# A minibinder against an Lrp/AsnC ligand binding domain

The surface this binder covers is a helix and the exposed strand beside it, on an Lrp/AsnC ligand binding domain-containing protein from Asanoa. Nothing here is measured: every structure and outcome is a computed prediction.

Target sequence: MSGEVEAVVLVWLNHTKDAPCLEAYLARRPEVVDAWWVAADSDAVVRVRCQDMAALDGLVRGLRHHAGAGRTLTHLVLRPFDLHRSRSWHEPLGSHPVTTHVVATAAALH

Starting binder, 90 residues: GLVLKNVIVDWNGVELTYDEVTVYFDENGAVILSVIDSDGDTNEYSFSKMAEIIPETDDPDVILYVKLADNVYMYVLEKDGKSKIRFVTN

A model of the two together, with the target as the first chain:
Amino acid sequence: MSGEVEAVVLVWLNHTKDAPCLEAYLARRPEVVDAWWVAADSDAVVRVRCQDMAALDGLVRGLRHHAGAGRTLTHLVLRPFDLHRSRSWHEPLGSHPVTTHVVATAAALH
Amino acid sequence: GLVLKNVIVDWNGVELTYDEVTVYFDENGAVILSVIDSDGDTNEYSFSKMAEIIPETDDPDVILYVKLADNVYMYVLEKDGKSKIRFVTN
């Protein structure tokens, strides 16, 4: 626990044809908690939990050597939010119909 | 930015060696470590955008001292031509 490291790794692939290599690499790594192809500057985002920084370093080097990554950017998790501690059961909000409006938001996402 | 060659990075007692580490603050104040490993590959590590440089320390070997979070600190040390970056949590 005390040496464990969490991180979010952004991955840029050298070539689109490397996508199966990245997927296979991530599937083999027990450190990988989640991974996504993303609509962002990077191609993929990977959430990892490693036993220590040596394991994280090895995973990042493996992305470059085995998964077709041309660039990586690792965001170390310094302190997670304590969301359950601040949660209390005040009164339920005045309920209103939850309507999700996507149209204008989609334009803003460009 | 601060360029260190042949540097040891100590992550809570876990030591890694890099051929070069550049420590800099980007335009938003985030601390970035750009490391070059022994294979010649460059990888970047990003920390808090609101990092705070601490101007005083009682260790004369420390050349940069940064608070990254409430309980996370980064020290850059140089002595006798050798460089170390130390991250301390808790």

The target helix offers nonpolar M53, A54 and V60, acidic D57, and the polar group R61, R64 and H65. The target strand runs from R71 to L76, followed by L78 in a loop. The binder pairs its fifth strand with that edge, through E44 and S46. Each trial makes replacements in the binder and is compared with the working design, the best so far.

## The paired strand and the helix face

Would S46W/F47Y hurt the binder's predicted grip? Yes, severely, and no reliable pose emerges. Binder S46 shares backbone hydrogen bonding with target T74 and lies against H75, while binder F47 rests on target L76. Tryptophan may crowd the pairing, or the new hydroxyl may suit a greasy patch poorly.

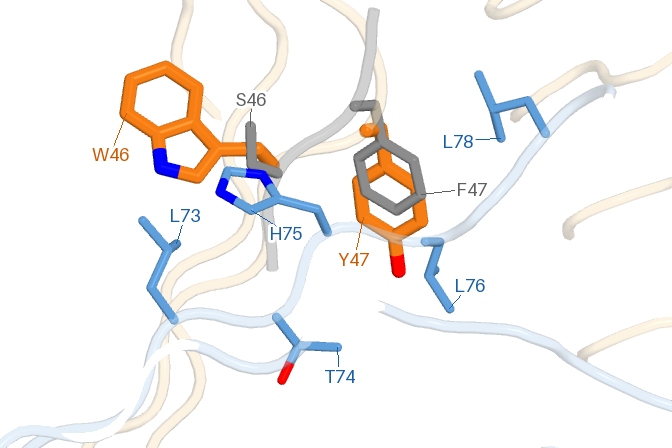
S46W/F47Y laid onto the earlier pose near target T74, H75 and L76, with old side chains gray, new ones orange and target residues blue. In every panel, a dashed line is a polar contact in that particular model; the text goes by what most predictions agree on, which may be fewer bonds.

In which direction does D19T/N43Y push predicted binding? Upward, and this becomes the working design. Position 19 has no steady target contact. Binder N43 touched target V60 and hydrogen-bonded to R64 and T72; the tyrosine lies across D57, V60, R61 and R64 and hydrogen-bonds to D57. As the pose shifts, binder Y45 also reaches target D57 and M53, though binder D39 leaves H65. A broad ring with a polar tip plausibly suits this mixed surface, but the trial does not isolate it.

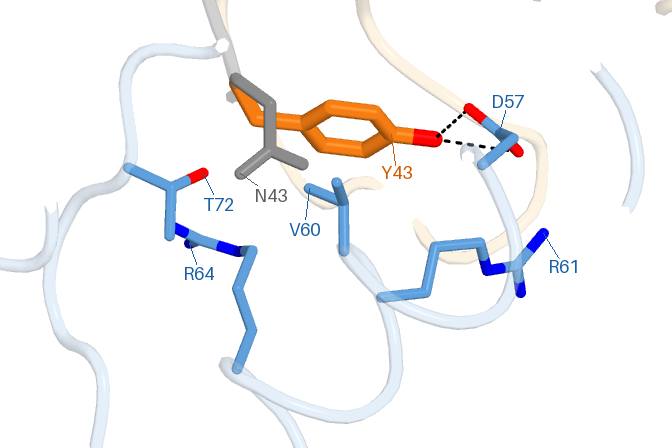
N43Y among target D57, V60, R61, R64 and T72.

Is W11I/D41Y predicted to bind more strongly than the working design? No, far more weakly. Binder W11 spans target M53 and L76, whereas isoleucine reaches only M53. Y41 leans on target R64 and H65 but lacks the aspartate's charge and its hydrogen bond to H65. Either loss could matter.

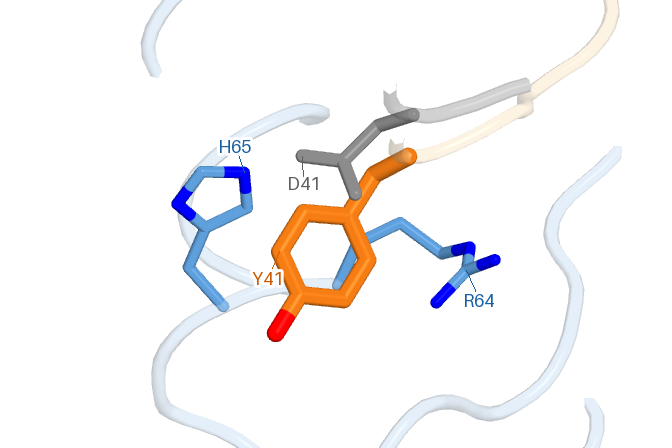
D41Y beside target R64 and H65.

What's the verdict on L16I/A69N? Very unfavourable in the prediction. Binder L16 covers target M53, A54 and D57; isoleucine, branching nearer the backbone, misses A54 in a shifted pose. N69 still touches target L78, but brings a polar amide to a nonpolar partner.

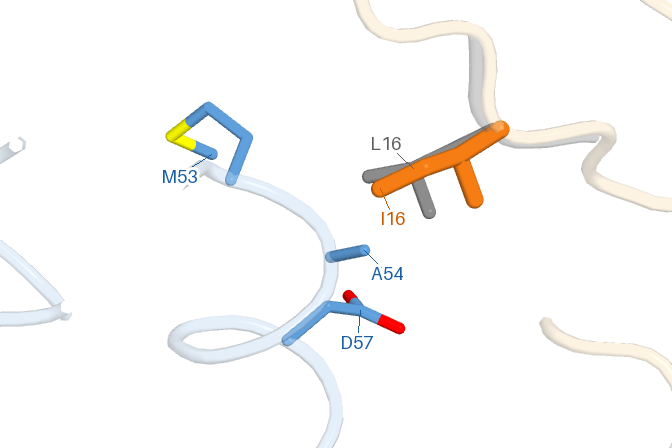
L16I against target M53, A54 and D57.

Does modelled binding survive Y43L/S48H intact? No, it weakens greatly, without a dependable pose. Binder S48 only grazed target L78, so suspicion falls on position 43, where leucine has neither the ring nor the hydroxyl that reaches target D57.

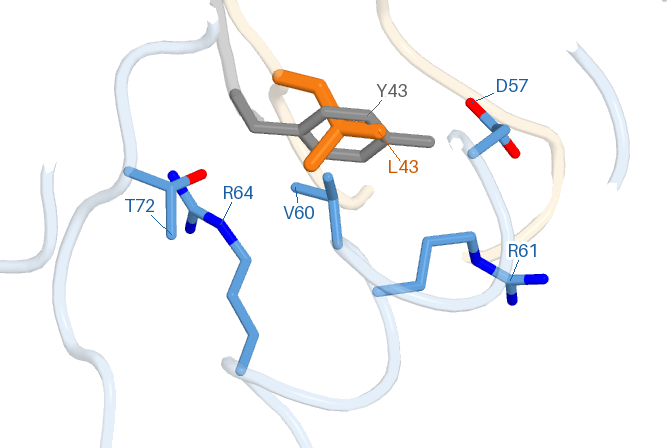
Y43L near target D57, V60, R61 and R64.

What consequence does L16Q/Y43Q have for predicted binding? It becomes much weaker, and the binder's placement is uncertain. Glutamines replace both the leucine on target M53 and A54 and the ring over V60, probably leaving nonpolar surface poorly covered.

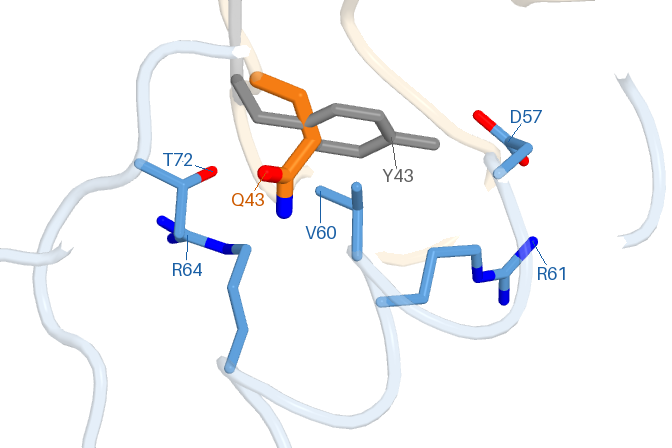
Y43Q laid onto the earlier pose, near target D57, V60, R61 and R64.

Would L16R/A69M/D70E loosen the modelled grip? Yes, greatly, again with no trustworthy pose. Arginine might seem a partner for target D57, but position 16 also faces nonpolar M53 and A54. Methionine adds bulk where binder A69 met target L78, and binder D70 only brushed target R79. The effects cannot be separated.

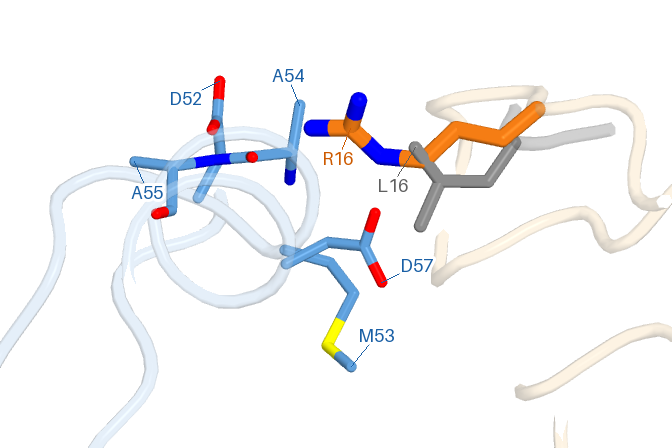
L16R laid onto the earlier pose, near target M53, A54 and D57.

## The rim and the centre

Which way does N28D/A30S/M50N move predicted binding? Upward, and all three replacements are carried forward. These binder positions, in two loops and the fourth strand, make no steady target contact before or after. The pose shifts, but the contacts do not explain the gain.

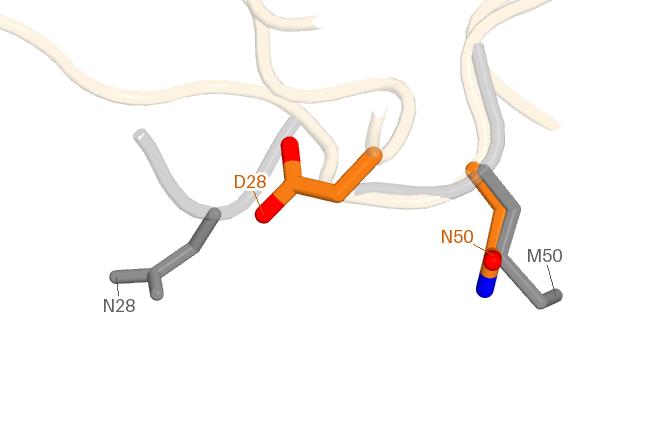
M50N and N28D, with the old binder laid onto the new pose and no target residue close enough to draw.

Is N12D/Y43T a stronger binder in the model? No, a much weaker one. Binder D12, in a loop, just brushes target S2. Threonine at 43 only skims target V60 and T72, giving up the tyrosine's reach across the helix and its bond to D57, which is the likelier cost.

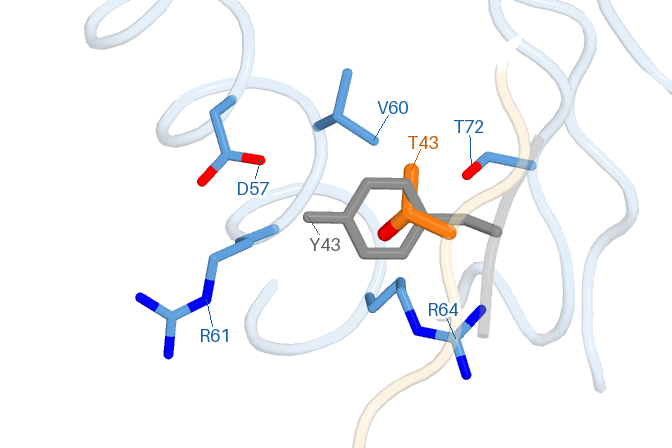
Y43T near target D57, V60, R61, R64 and T72.

And the verdict on D41A/V72M? Unfavourable, with weaker binding predicted. Alanine cannot keep the hydrogen bond from binder D41 to target H65, while binder M72 touches target L78 as the valine did. The pose also moves, taking binder L16 off target M53, so the damage may extend beyond the replaced sites.

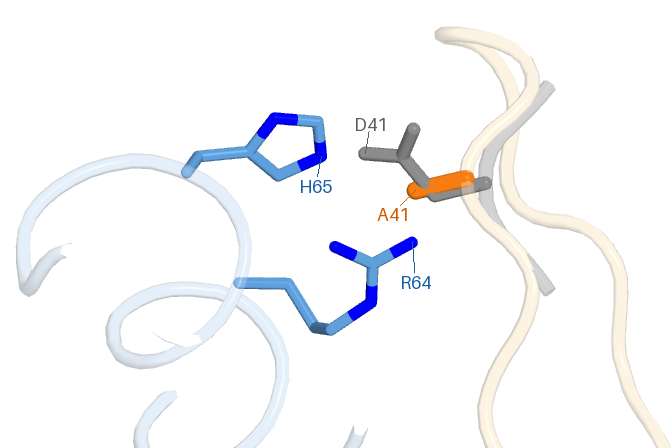
D41A beside target R64 and H65.

Is binding expected to survive L16E/S46A/D70N? No, it falls sharply, and no convincing pose is found. Glutamate puts a negative charge near target D57 and the nonpolar M53. Alanine removes the hydroxyl of binder S46, which in this working design hydrogen-bonds to target H75. Binder D70 had no steady contact to lose.

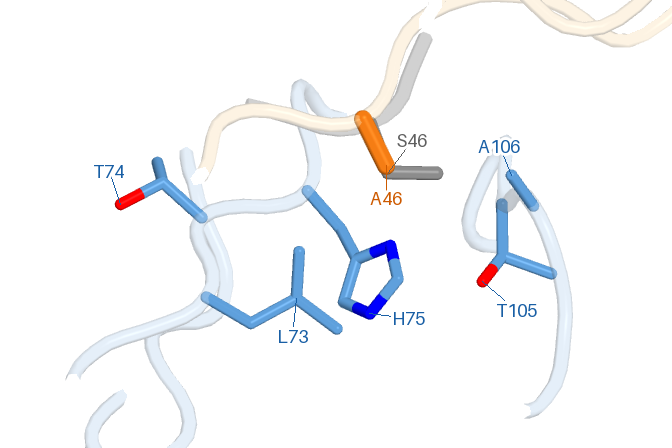
S46A near target L73, T74 and H75.

What does N12Q/S46V do to predicted binding? It makes it much weaker. Position 12 stays clear of the target. Binder V46 keeps the backbone pairing with target T74 and L76 and adds contact with L73, but loses the hydrogen bond to H75, while binder W11 slips off L76. Preserving the pairing is evidently not enough.

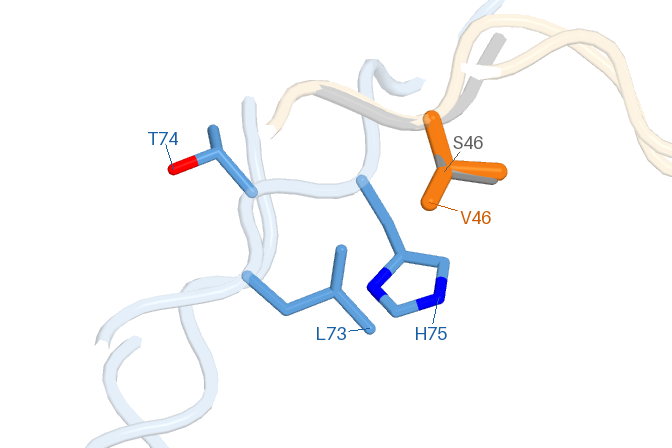
S46V against target L73, T74 and H75.

Would L33F/L68M hurt the predicted grip? No, it would improve it, and both replacements join the working design. Neither F33, in the fourth strand, nor M68, in the sixth, steadily touches the target; binder L68 only grazed L78. Yet binder E44 gains contact with target L73, F47 with M53, and K49 with L78, perhaps through repacking within the binder. The hydrogen bond from binder S46 to target H75 disappears, so it seems dispensable.

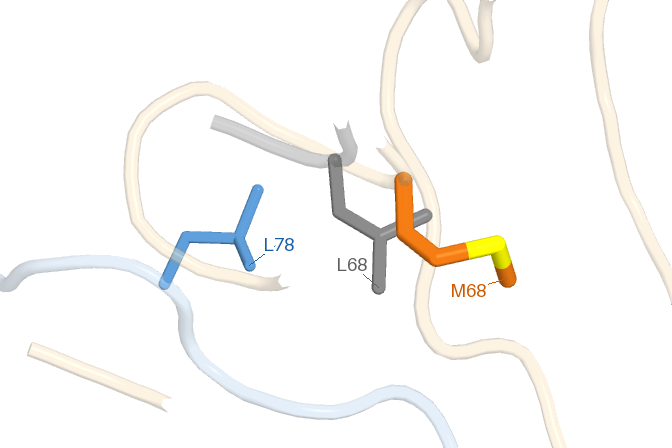
L68M near target L78.

## The strand edge and the loop beyond it

In which direction does I36E/Y43T send modelled binding? Downward. Position 36 has no steady target contact either way. Binder T43 touches target V60 and hydrogen-bonds to T72, much as the original asparagine did, but leaves D57, R61 and R64. That smaller footprint probably contributes.

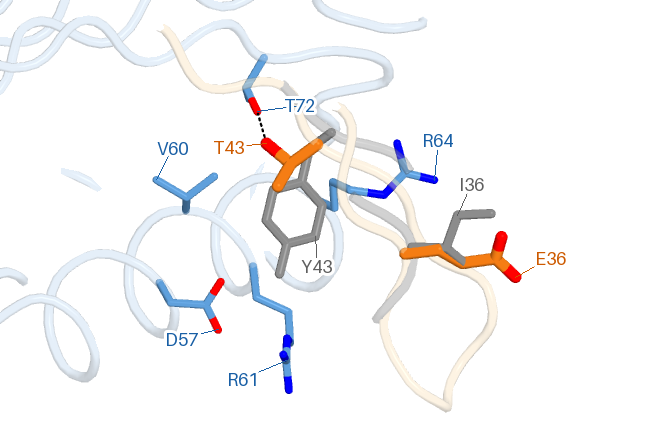
Y43T and I36E, with target D57, V60, R61, R64 and T72.

Is S38D/E44M/S46L expected to outdo the working design? No, it is far weaker. Binder D38 gains a salt bridge to target R61, but M44 loses the one to target R71, along with backbone pairing to T72. Binder L46 keeps the serine's contacts, while W11 leaves target L76. A new charge pair does not guarantee a net gain.

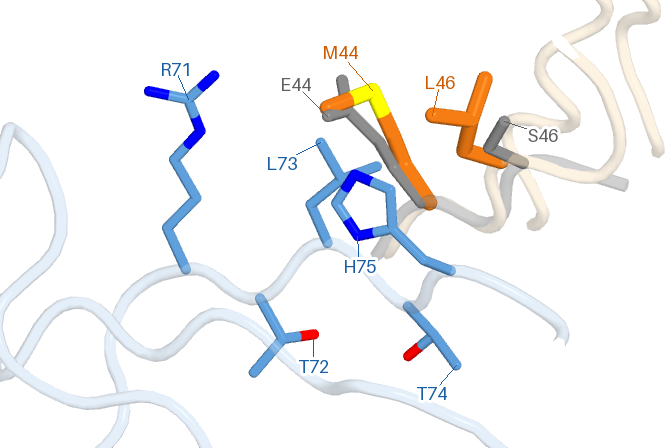
S46L and E44M along target R71 to H75.

What's the verdict on T17S/A69G? Strongly unfavourable, by prediction. Position 17 makes no steady contact, while glycine removes the methyl group that binder A69 rests on target L78. The pose shifts, parting binder W11 from target L76 and F47 from M53, and breaking the salt bridge from binder D41 to target R64. Added backbone flexibility may play a part.

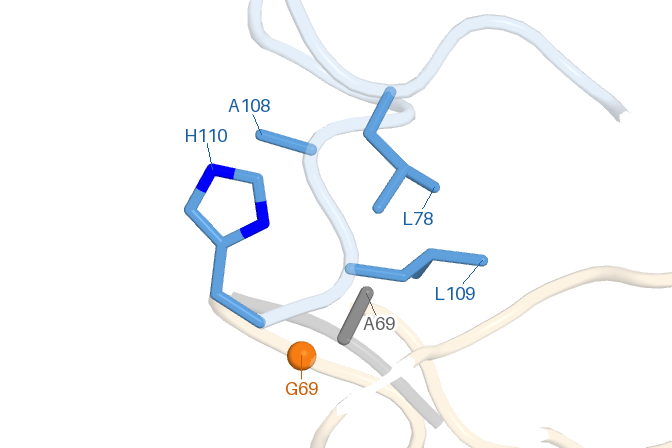
A69G near target L78, A108, L109 and H110.

Does predicted binding come through Y18H/D41E/S46Y intact? No, it weakens greatly. Binder H18 loses the tyrosine's hydrogen bond to target D57, and Y43 lets go of D57 too. Binder E41 keeps the salt bridge to target R64 but not the bond to H65, and Y46 loses backbone pairing with target L76. Any of these could contribute.

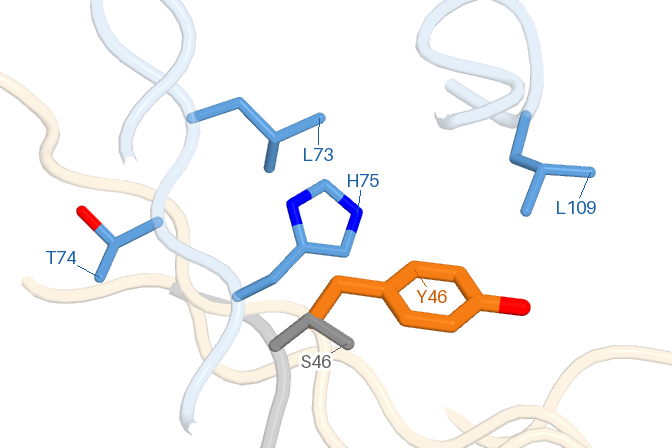
S46Y near target L73, T74, H75 and L109.

What follows from D28Y/S30A/Y43L? Much weaker binding is predicted. Positions 28 and 30 remain out of contact, although they belong to an earlier successful set. Binder L43 keeps target V60 and R64 but loses D57 and R61, again suggesting that nonpolar bulk alone cannot stand in for tyrosine.

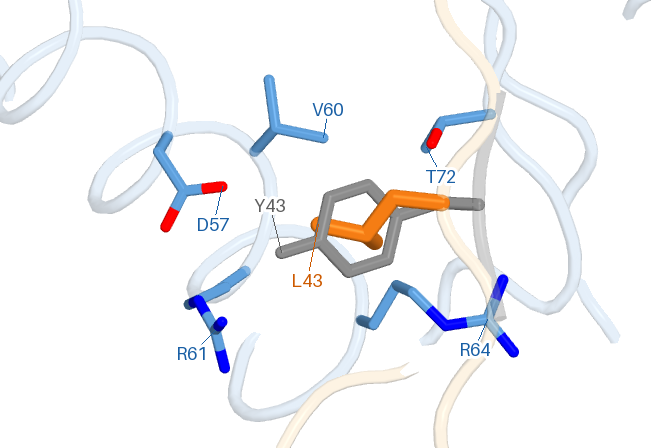
Y43L among target D57, V60, R61 and R64.

Would F47I/N71S hurt the computed grip? Yes, it would weaken it. Binder F47 bridges target M53 and L76, whereas isoleucine holds only L76. Binder S71 loses the asparagine's hydrogen bond to the backbone of target L78, and K49 leaves L78 as well. Both new side chains appear too short.

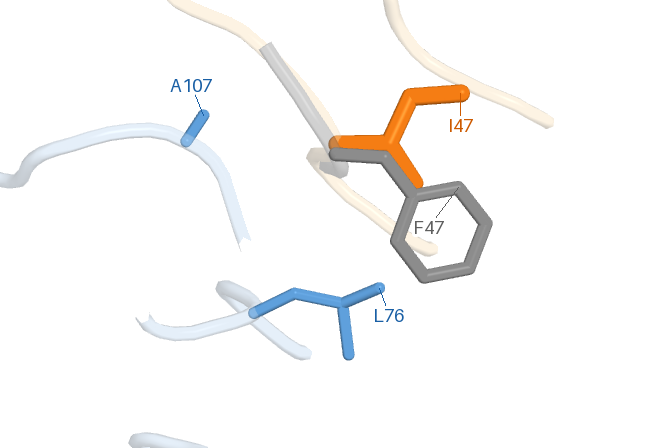
F47I near target L76 and A107, with the old binder laid onto the new pose.

## What the target wants

The best design carries D19T/N43Y, N28D/A30S/M50N and L33F/L68M. It is predicted to bind far better than the start, with a confidently modelled interface.

Final binder: GLVLKNVIVDWNGVELTYTEVTVYFDEDGSVIFSVIDSDGDTYEYSFSKNAEIIPETDDPDVILYVKMADNVYMYVLEKDGKSKIRFVTN

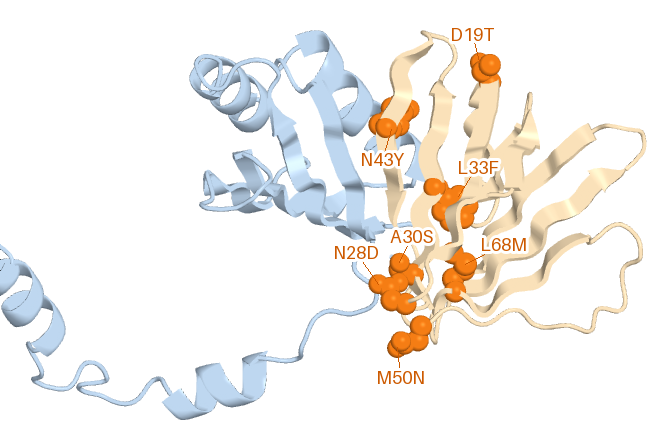
The final complex, target pale blue and binder pale orange, with side chains that differ from the start as orange spheres.

Since replacements always come in groups, preferences at single positions are inferences. The predictions favor a binder strand paired with target T72, T74 and L76, with glutamate at binder position 44 facing target R71 and serine at 46, where every alternative accompanies a large loss.

On the helix, they favor tyrosine at binder position 43, spanning the surface and joining Y18 and Y45 in hydrogen bonding to target D57. Binder aspartates at 37 and 41 complement target R61, R64 and H65. Target M53, A54 and L76 are best covered by binder L16 and the aromatic W11 and F47, and target L78 by binder A69, K49 and N71.

The predictions argue against shrinking the aromatic residues, enlarging S46, trading away D41 or A69, or putting polar, charged or beta-branched residues at 16. Positions outside the interface deserve attention too, since some gains arise with no steady target contact from the replaced side chains.